Reshaping a helical minibinder against Entamoeba proteasome assembly chaperone 3

The surface our binder covers is built mostly from beta strands, with loops around their edges, and it mixes hydrophobic side chains with polar and charged ones. It belongs to proteasome assembly chaperone 3 from Entamoeba. The binder, 70 residues long, lays two helices across it.

Target sequence: MEVKYQQIKHLNKKYLIQMIILEKEIIVVIQYKNSNELNGLSLSQKTVEQLPSTTQLYGDVLDSESQSLSQLFSMKLKKRVTVSCNVTFDMFDDSKAFVSSQILQFLS

Starting binder: SYLREYISFLRELIEINERDLAESRRKLREAEEAGDEEAAEYWDDMVDMLEVNIPIEKKLLAAVEAELAS

Every structure and outcome here comes from computation, and no affinity has been measured. Each step applies one or more mutations to the incumbent, the best design so far, and is judged against it.

What does L13I+I16Y do in the binder's first helix? The variant is predicted to bind far more weakly. In the incumbent, Leu13 rests against the target's Met1 and Ile20, and Ile16 against its Met1 and Val3, whereas the variant cannot be placed reliably. The new shapes may fit this patch poorly, but we cannot separate the two mutations.

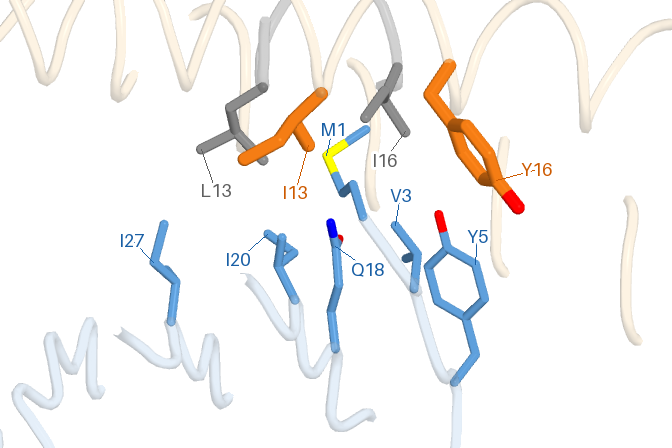
L13I+I16Y, with old side chains in gray, new ones in orange, and target residues including Met1, Val3 and Ile20 in blue. In every panel, a dashed line is a polar contact in that particular model; only those that persist from model to model count as bonds in the text.

How about Y2L+E57D, one mutation in each helix? Predicted binding is greatly reduced. The binder's Tyr2 lies against target Pro52, and its Glu57 grazes target Gln18. With both shortened, no dependable arrangement emerges. Aromatic rings stack well on proline, so the lost ring is one possible cause.

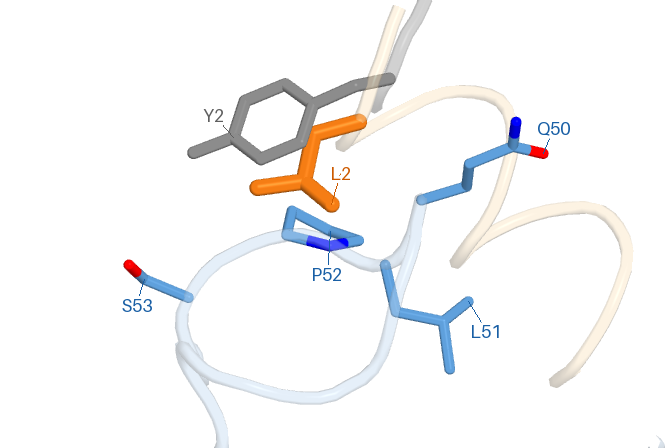
Y2L, with the variant superimposed on the earlier pose, beside target Leu51 and Pro52.

What follows from F9Y, which adds a hydroxyl in the first helix? It is computed to be strongly unfavorable. The binder's Phe9 nestles among the target's Met1, Ile20, Leu22 and Ile27. Tyrosine keeps only Met1 and Leu22, and the binder shifts. A polar tip probably suits this hydrophobic cluster poorly.

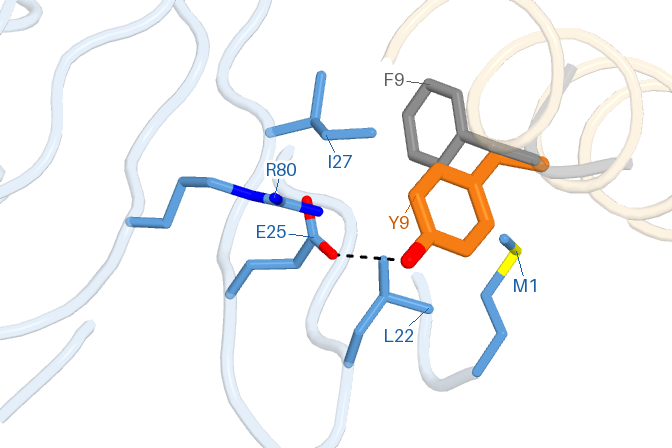
F9Y, with the old binder superimposed on the new pose, near target Met1, Leu22 and Ile27.

And Y6L, a turn earlier on that helix? The modelled interface deteriorates. The binder's Tyr6 leans on target Leu51, while leucine finds no lasting partner, perhaps for lack of reach in this arrangement. The binder shifts, and a new salt bridge from its Glu41 to target Lys9 does not make up the difference.

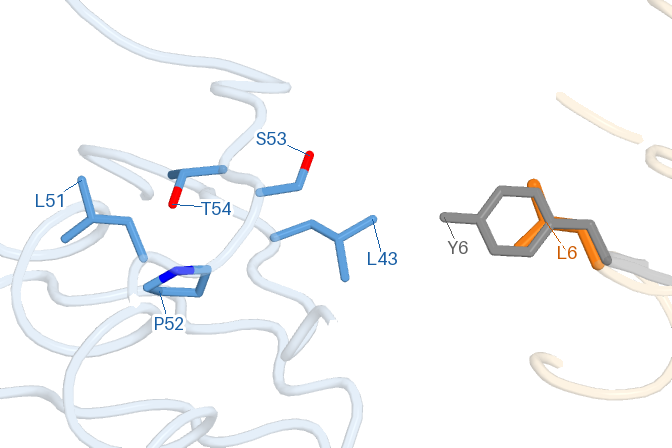
Y6L, shown with target Leu43, Leu51 and Pro52.

What happens with Y6L+F9Y+E15R, all in the first helix? Predicted binding is sharply reduced. The binder's Leu6 again loses target Leu51, and its Tyr9 hydrogen bonds to target Glu25 but gives up Ile20 and Ile27 as the pose shifts. Binder position 15 has no consistent partner before or after. The new hydrogen bond apparently cannot repay the lost hydrophobic contact.

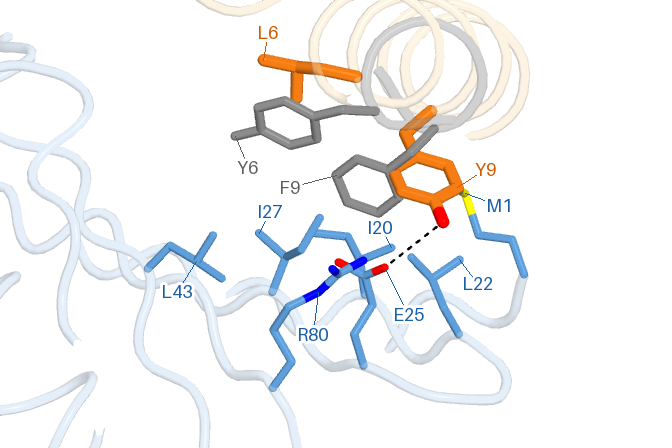
F9Y and Y6L, with target Ile20, Leu22, Glu25 and Ile27.

What does I56L do in the second helix? This design is predicted to bind more tightly, and it becomes the incumbent. The binder's Ile56 sits against target Gly40 and Leu41, whereas leucine, branched one carbon farther out, only brushes target Glu37. These contacts do not explain the gain.

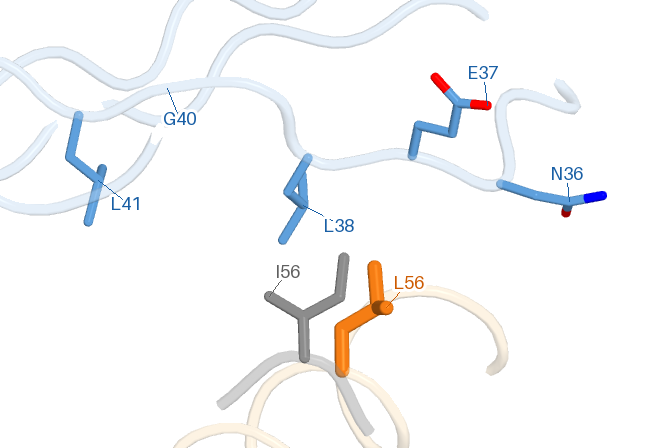
I56L, with target Glu37, Gly40 and Leu41.

How does E67I fare, near the end of the second helix? It is computed to be highly unfavorable and is dropped. The binder's Glu67 has no regular contact with the target, yet the isoleucine variant cannot be positioned with confidence. Nothing in the contacts accounts for that.

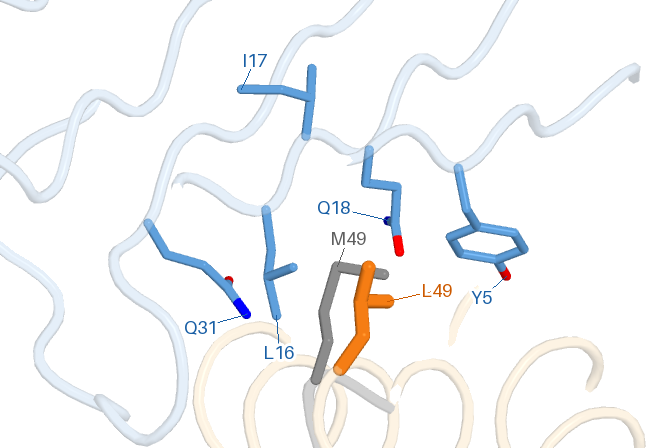
E67I, with the variant overlaid on the earlier pose and no target residue near enough to draw.

What about N53Q+E57A+E67I, all along the second helix? Predicted binding is improved, and all three are carried forward. The binder's Asn53 hydrogen bonds to target Gln31; the longer glutamine instead bonds to the backbone of target Ile17 and lies along Leu16 and Gln18. The binder's Ala57, like the glutamate before it, skims target Gln18, and its Ile67 now meets target Tyr58 in a shifted pose. Since E67I alone is unfavorable, its effect seems to depend on its companions, and no single mutation earns the credit.

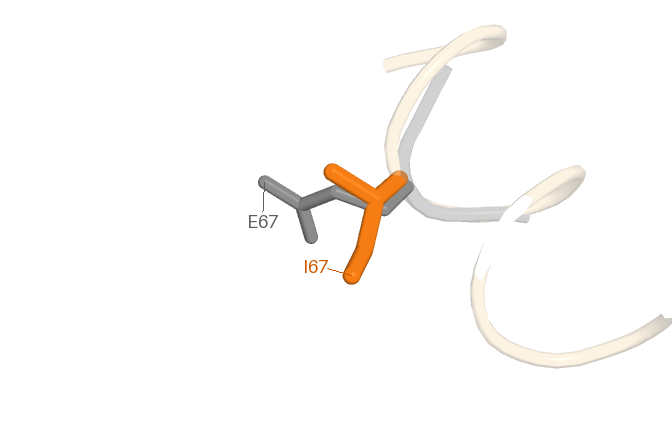
E67I, with the variant overlaid on the earlier pose and no target residue near enough to draw.



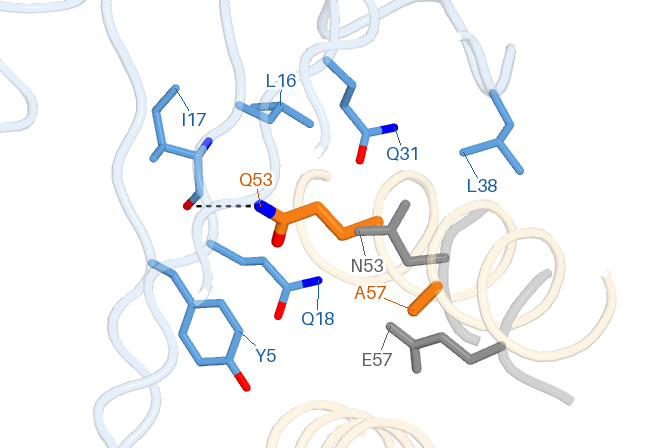
N53Q and E57A, with target Leu16, Ile17, Gln18 and Gln31.

Where does L13Y+P55Y+L60T, spanning both helices, take us? The modelled interface deteriorates greatly, and the binder sits differently. Its Leu13 touches target Val3 and Ile20; tyrosine trades Val3 for Met1 and a hydrogen bond to Gln18. Binder Tyr55 loses the proline's faint contact with target Asn36, and binder Thr60 keeps target Leu41 but loses Leu38. A small polar residue may serve those leucines poorly, though any of the three mutations could be responsible.

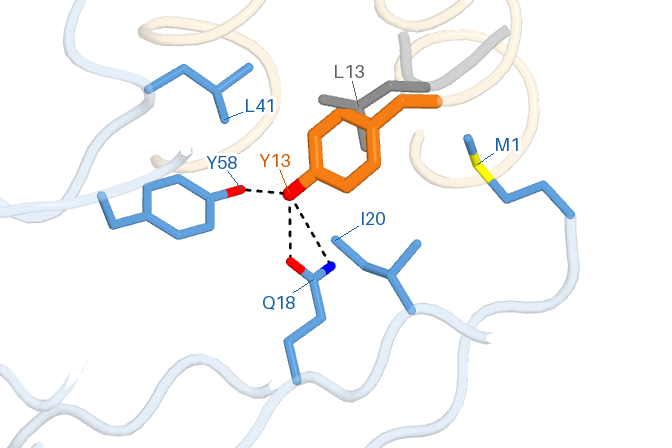
L13Y, with the old binder overlaid on the new pose, near target Met1, Gln18 and Ile20.

What would you expect of F9D+L13Y, on adjacent turns of the first helix? The pair is predicted to bind more weakly. The binder's Asp9 loses the ring's contact with target Ile27 and puts a negative charge beside target Glu25, where repulsion is plausible. Its Tyr13 again exchanges target Val3 for Met1.

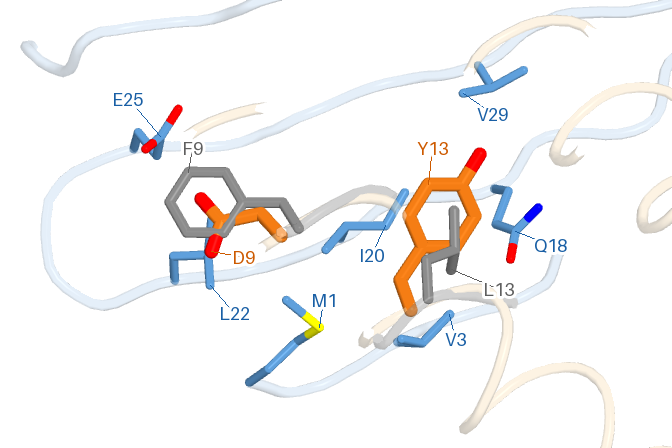
F9D+L13Y, with target Met1, Ile20, Leu22 and Glu25.

How does N17S, in the first helix, compare? Predicted binding is reduced. Both asparagine and serine hydrogen bond to the target's Tyr5 and Gln18, so the partners alone do not explain it. The shorter serine may make those bonds with poorer geometry.

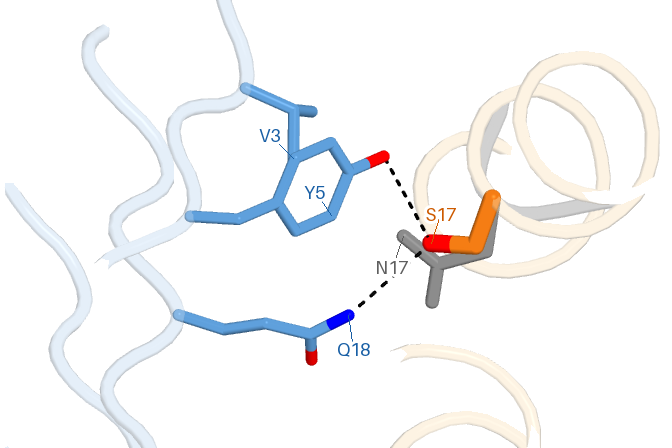
N17S, with target Val3, Tyr5 and Gln18.

What comes of Y6L+V52Q, one in each helix? The modelled interface improves, giving a new incumbent. The binder's Gln52 keeps valine's contact with target Leu16 and its backbone hydrogen bond to Gln31, and adds a bond to the backbone of target Asn34. Binder Tyr6, by now against target Ile27, Leu41 and Thr82, gives way to a leucine that makes only glancing contact. Reaching the target's loop may be what helps, but neither mutation is tested alone on this incumbent.

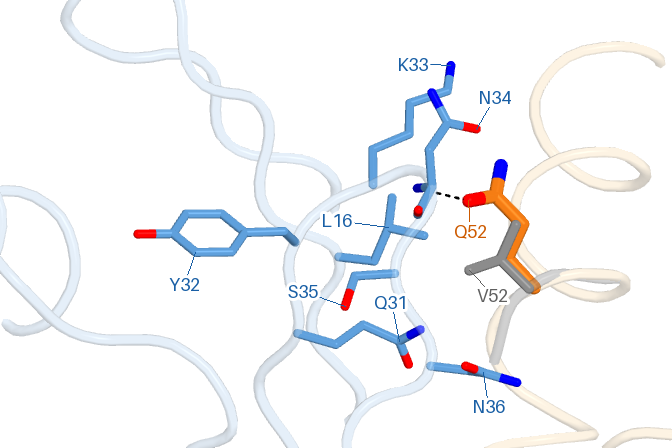
V52Q, with target Leu16, Gln31 and Asn34.

And M49A+L60I, in the second helix? Predicted binding is essentially unchanged, so the incumbent stays. The binder's Met49 spans target Tyr5, Gln6 and Leu16, of which alanine keeps only Leu16. Its Ile60 adds target Val29 to Leu38 and Leu41. A loss and a gain may cancel, or both may matter little.

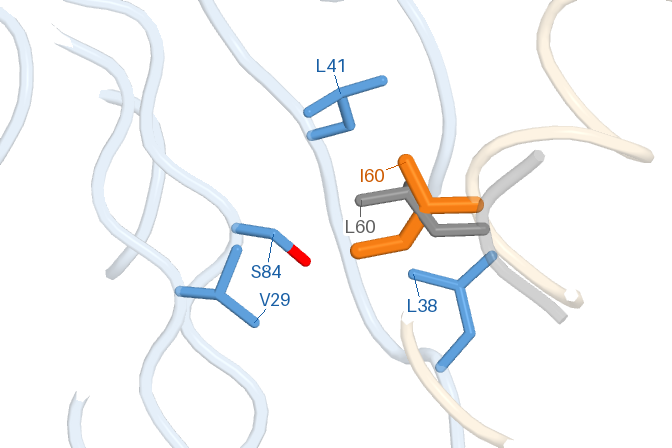
L60I, with target Val29, Leu38 and Leu41.

What does L6W do in the first helix? It is computed to be unfavorable. The binder's Leu6 brushes target Ile27, Leu41 and Leu57, while tryptophan presses against these and Thr82. Meanwhile binder Tyr2 loses its hydrogen bonds to target Glu25 and Thr82. The big ring seems to gain its contacts at a neighbor's expense.

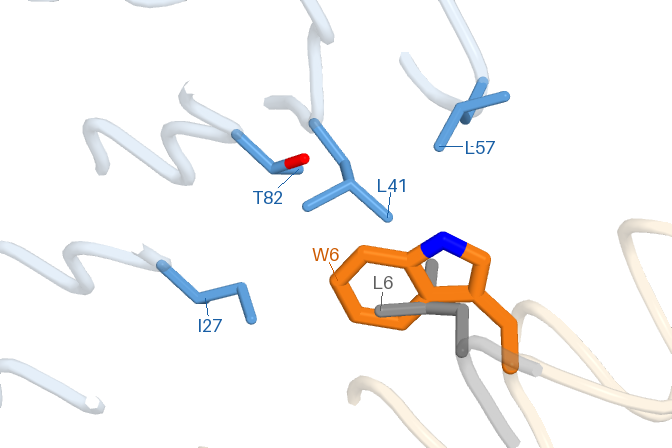
L6W, with target Ile27, Leu41, Leu57 and Thr82.

How about D20Q+I67F, one on each helix? This variant is predicted to bind more weakly. The binder's Asp20 lies against target Tyr5 and hydrogen bonds to it, whereas glutamine scarcely meets it. Binder Phe67 contacts target Leu57 in place of Tyr58. Loosening the hold on either tyrosine could be the cost.

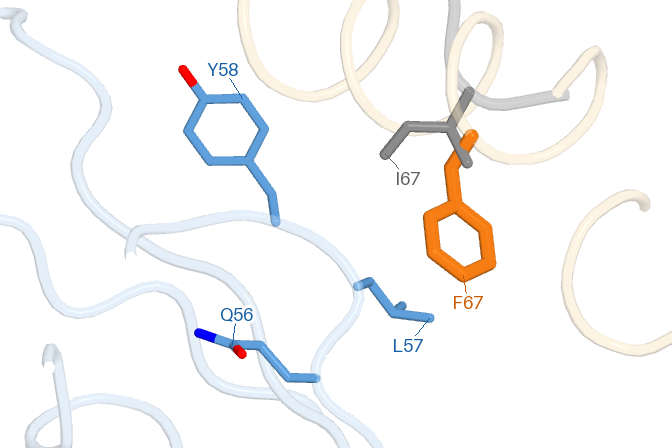
I67F, with target Gln56, Leu57 and Tyr58.

What is the effect of M49V+A63W in the second helix? The modelled interface deteriorates. The binder's Val49 touches target Gln7 instead of Tyr5, Gln6 and Leu16. Its Trp63 keeps alanine's contact with target Tyr58 and adds Leu38, but its Ile67 loses Tyr58. Tryptophan may displace that neighbor, and valine is a poor helix former, so either could contribute.

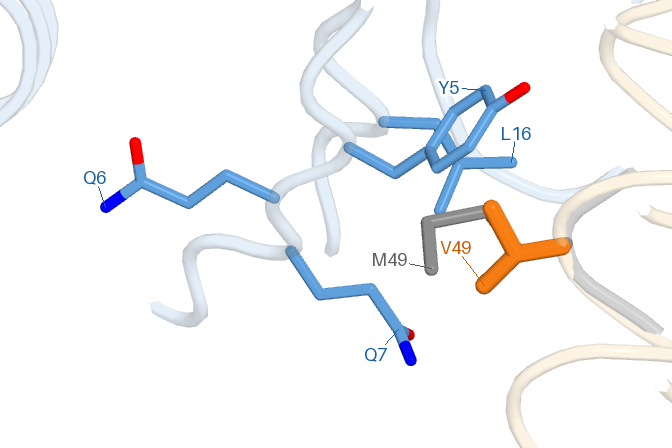
M49V, with target Tyr5, Gln6, Gln7 and Leu16.

What do we get from N17S+L56I, across the two helices? Predicted binding is about the same, and the incumbent is kept. The binder's Ser17 bonds to target Tyr5 but no longer to Gln18, and its Ile56 keeps target Gln31 while trading Leu38 for Asn36. Each residue is the poorer choice in an earlier step, which suggests that those preferences depend on the surrounding design.

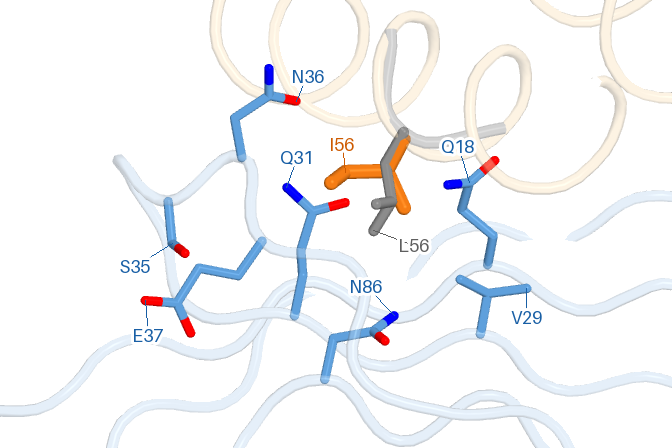
L56I, with target Gln31, Asn36 and Glu37.

How does L13A+K59A, an alanine in each helix, turn out? The modelled interface holds about level, and the incumbent remains. The binder's Ala13 keeps target Ile20 but loses Val3, and its Ala59 gives up lysine's hydrogen bond to the backbone of target Asn36. Those contacts may be dispensable, or offset as binder Leu6 settles against target Ile27 and binder Leu60 against target Ser84.

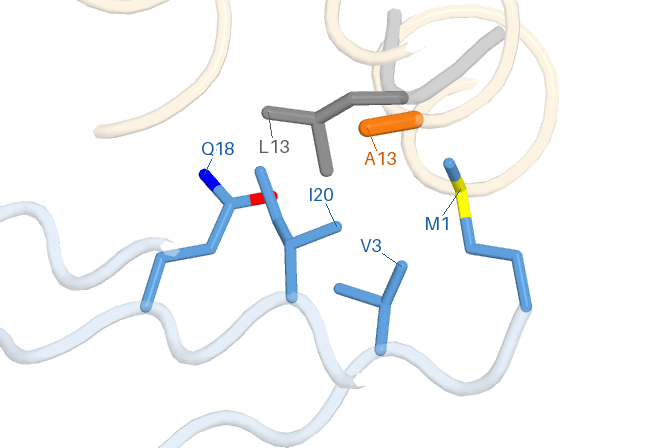
L13A, with target Met1, Val3, Gln18 and Ile20.

The best design overall therefore carries Y6L+V52Q+N53Q+I56L+E57A+E67I. It is predicted to bind far more tightly than the start, and its interface is modelled with confidence.

Final binder: SYLRELISFLRELIEINERDLAESRRKLREAEEAGDEEAAEYWDDMVDMLEQQIPLAKKLLAAVEAILAS

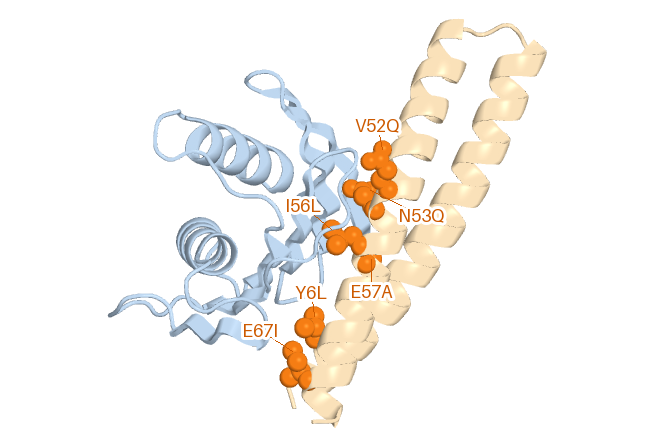
The whole final complex, with the target in pale blue, the binder in pale orange, and side chains that differ from the start as orange spheres.

So what does this target want from a binder? On the first helix, the predictions favor phenylalanine at position 9, against the target's Met1, Leu22 and Ile27. The binder's Leu13 and Ile16 extend that hydrophobic face toward target Val3. Polar contacts flank it: binder Tyr2 bonds to target Glu25 and Thr82, and binder Asn17 and Asp20 to target Tyr5.

On the second helix, the favored design has glutamines at 52 and 53, long enough to reach the target's backbone at Asn34 and Ile17. Aliphatic side chains at 56 and 60 cover target Leu38, and the binder's Ala63 and Ile67 share target Tyr58. The glutamines and Ile67 arrive in combinations, so their individual worth is uncertain. Binder positions 13, 49 and 59 can accept alanine in the pairings tried.

The predictions argue against a hydroxyl at binder position 9 and tryptophan at 6. Less directly, since other mutations accompany them, they disfavor a negative charge at 9 and aromatic rings at 13, 16, 63 and 67. On the whole they favor moderately sized hydrophobic side chains that leave their neighbors' contacts intact, bordered by polar groups that can reach a hydrogen bonding partner.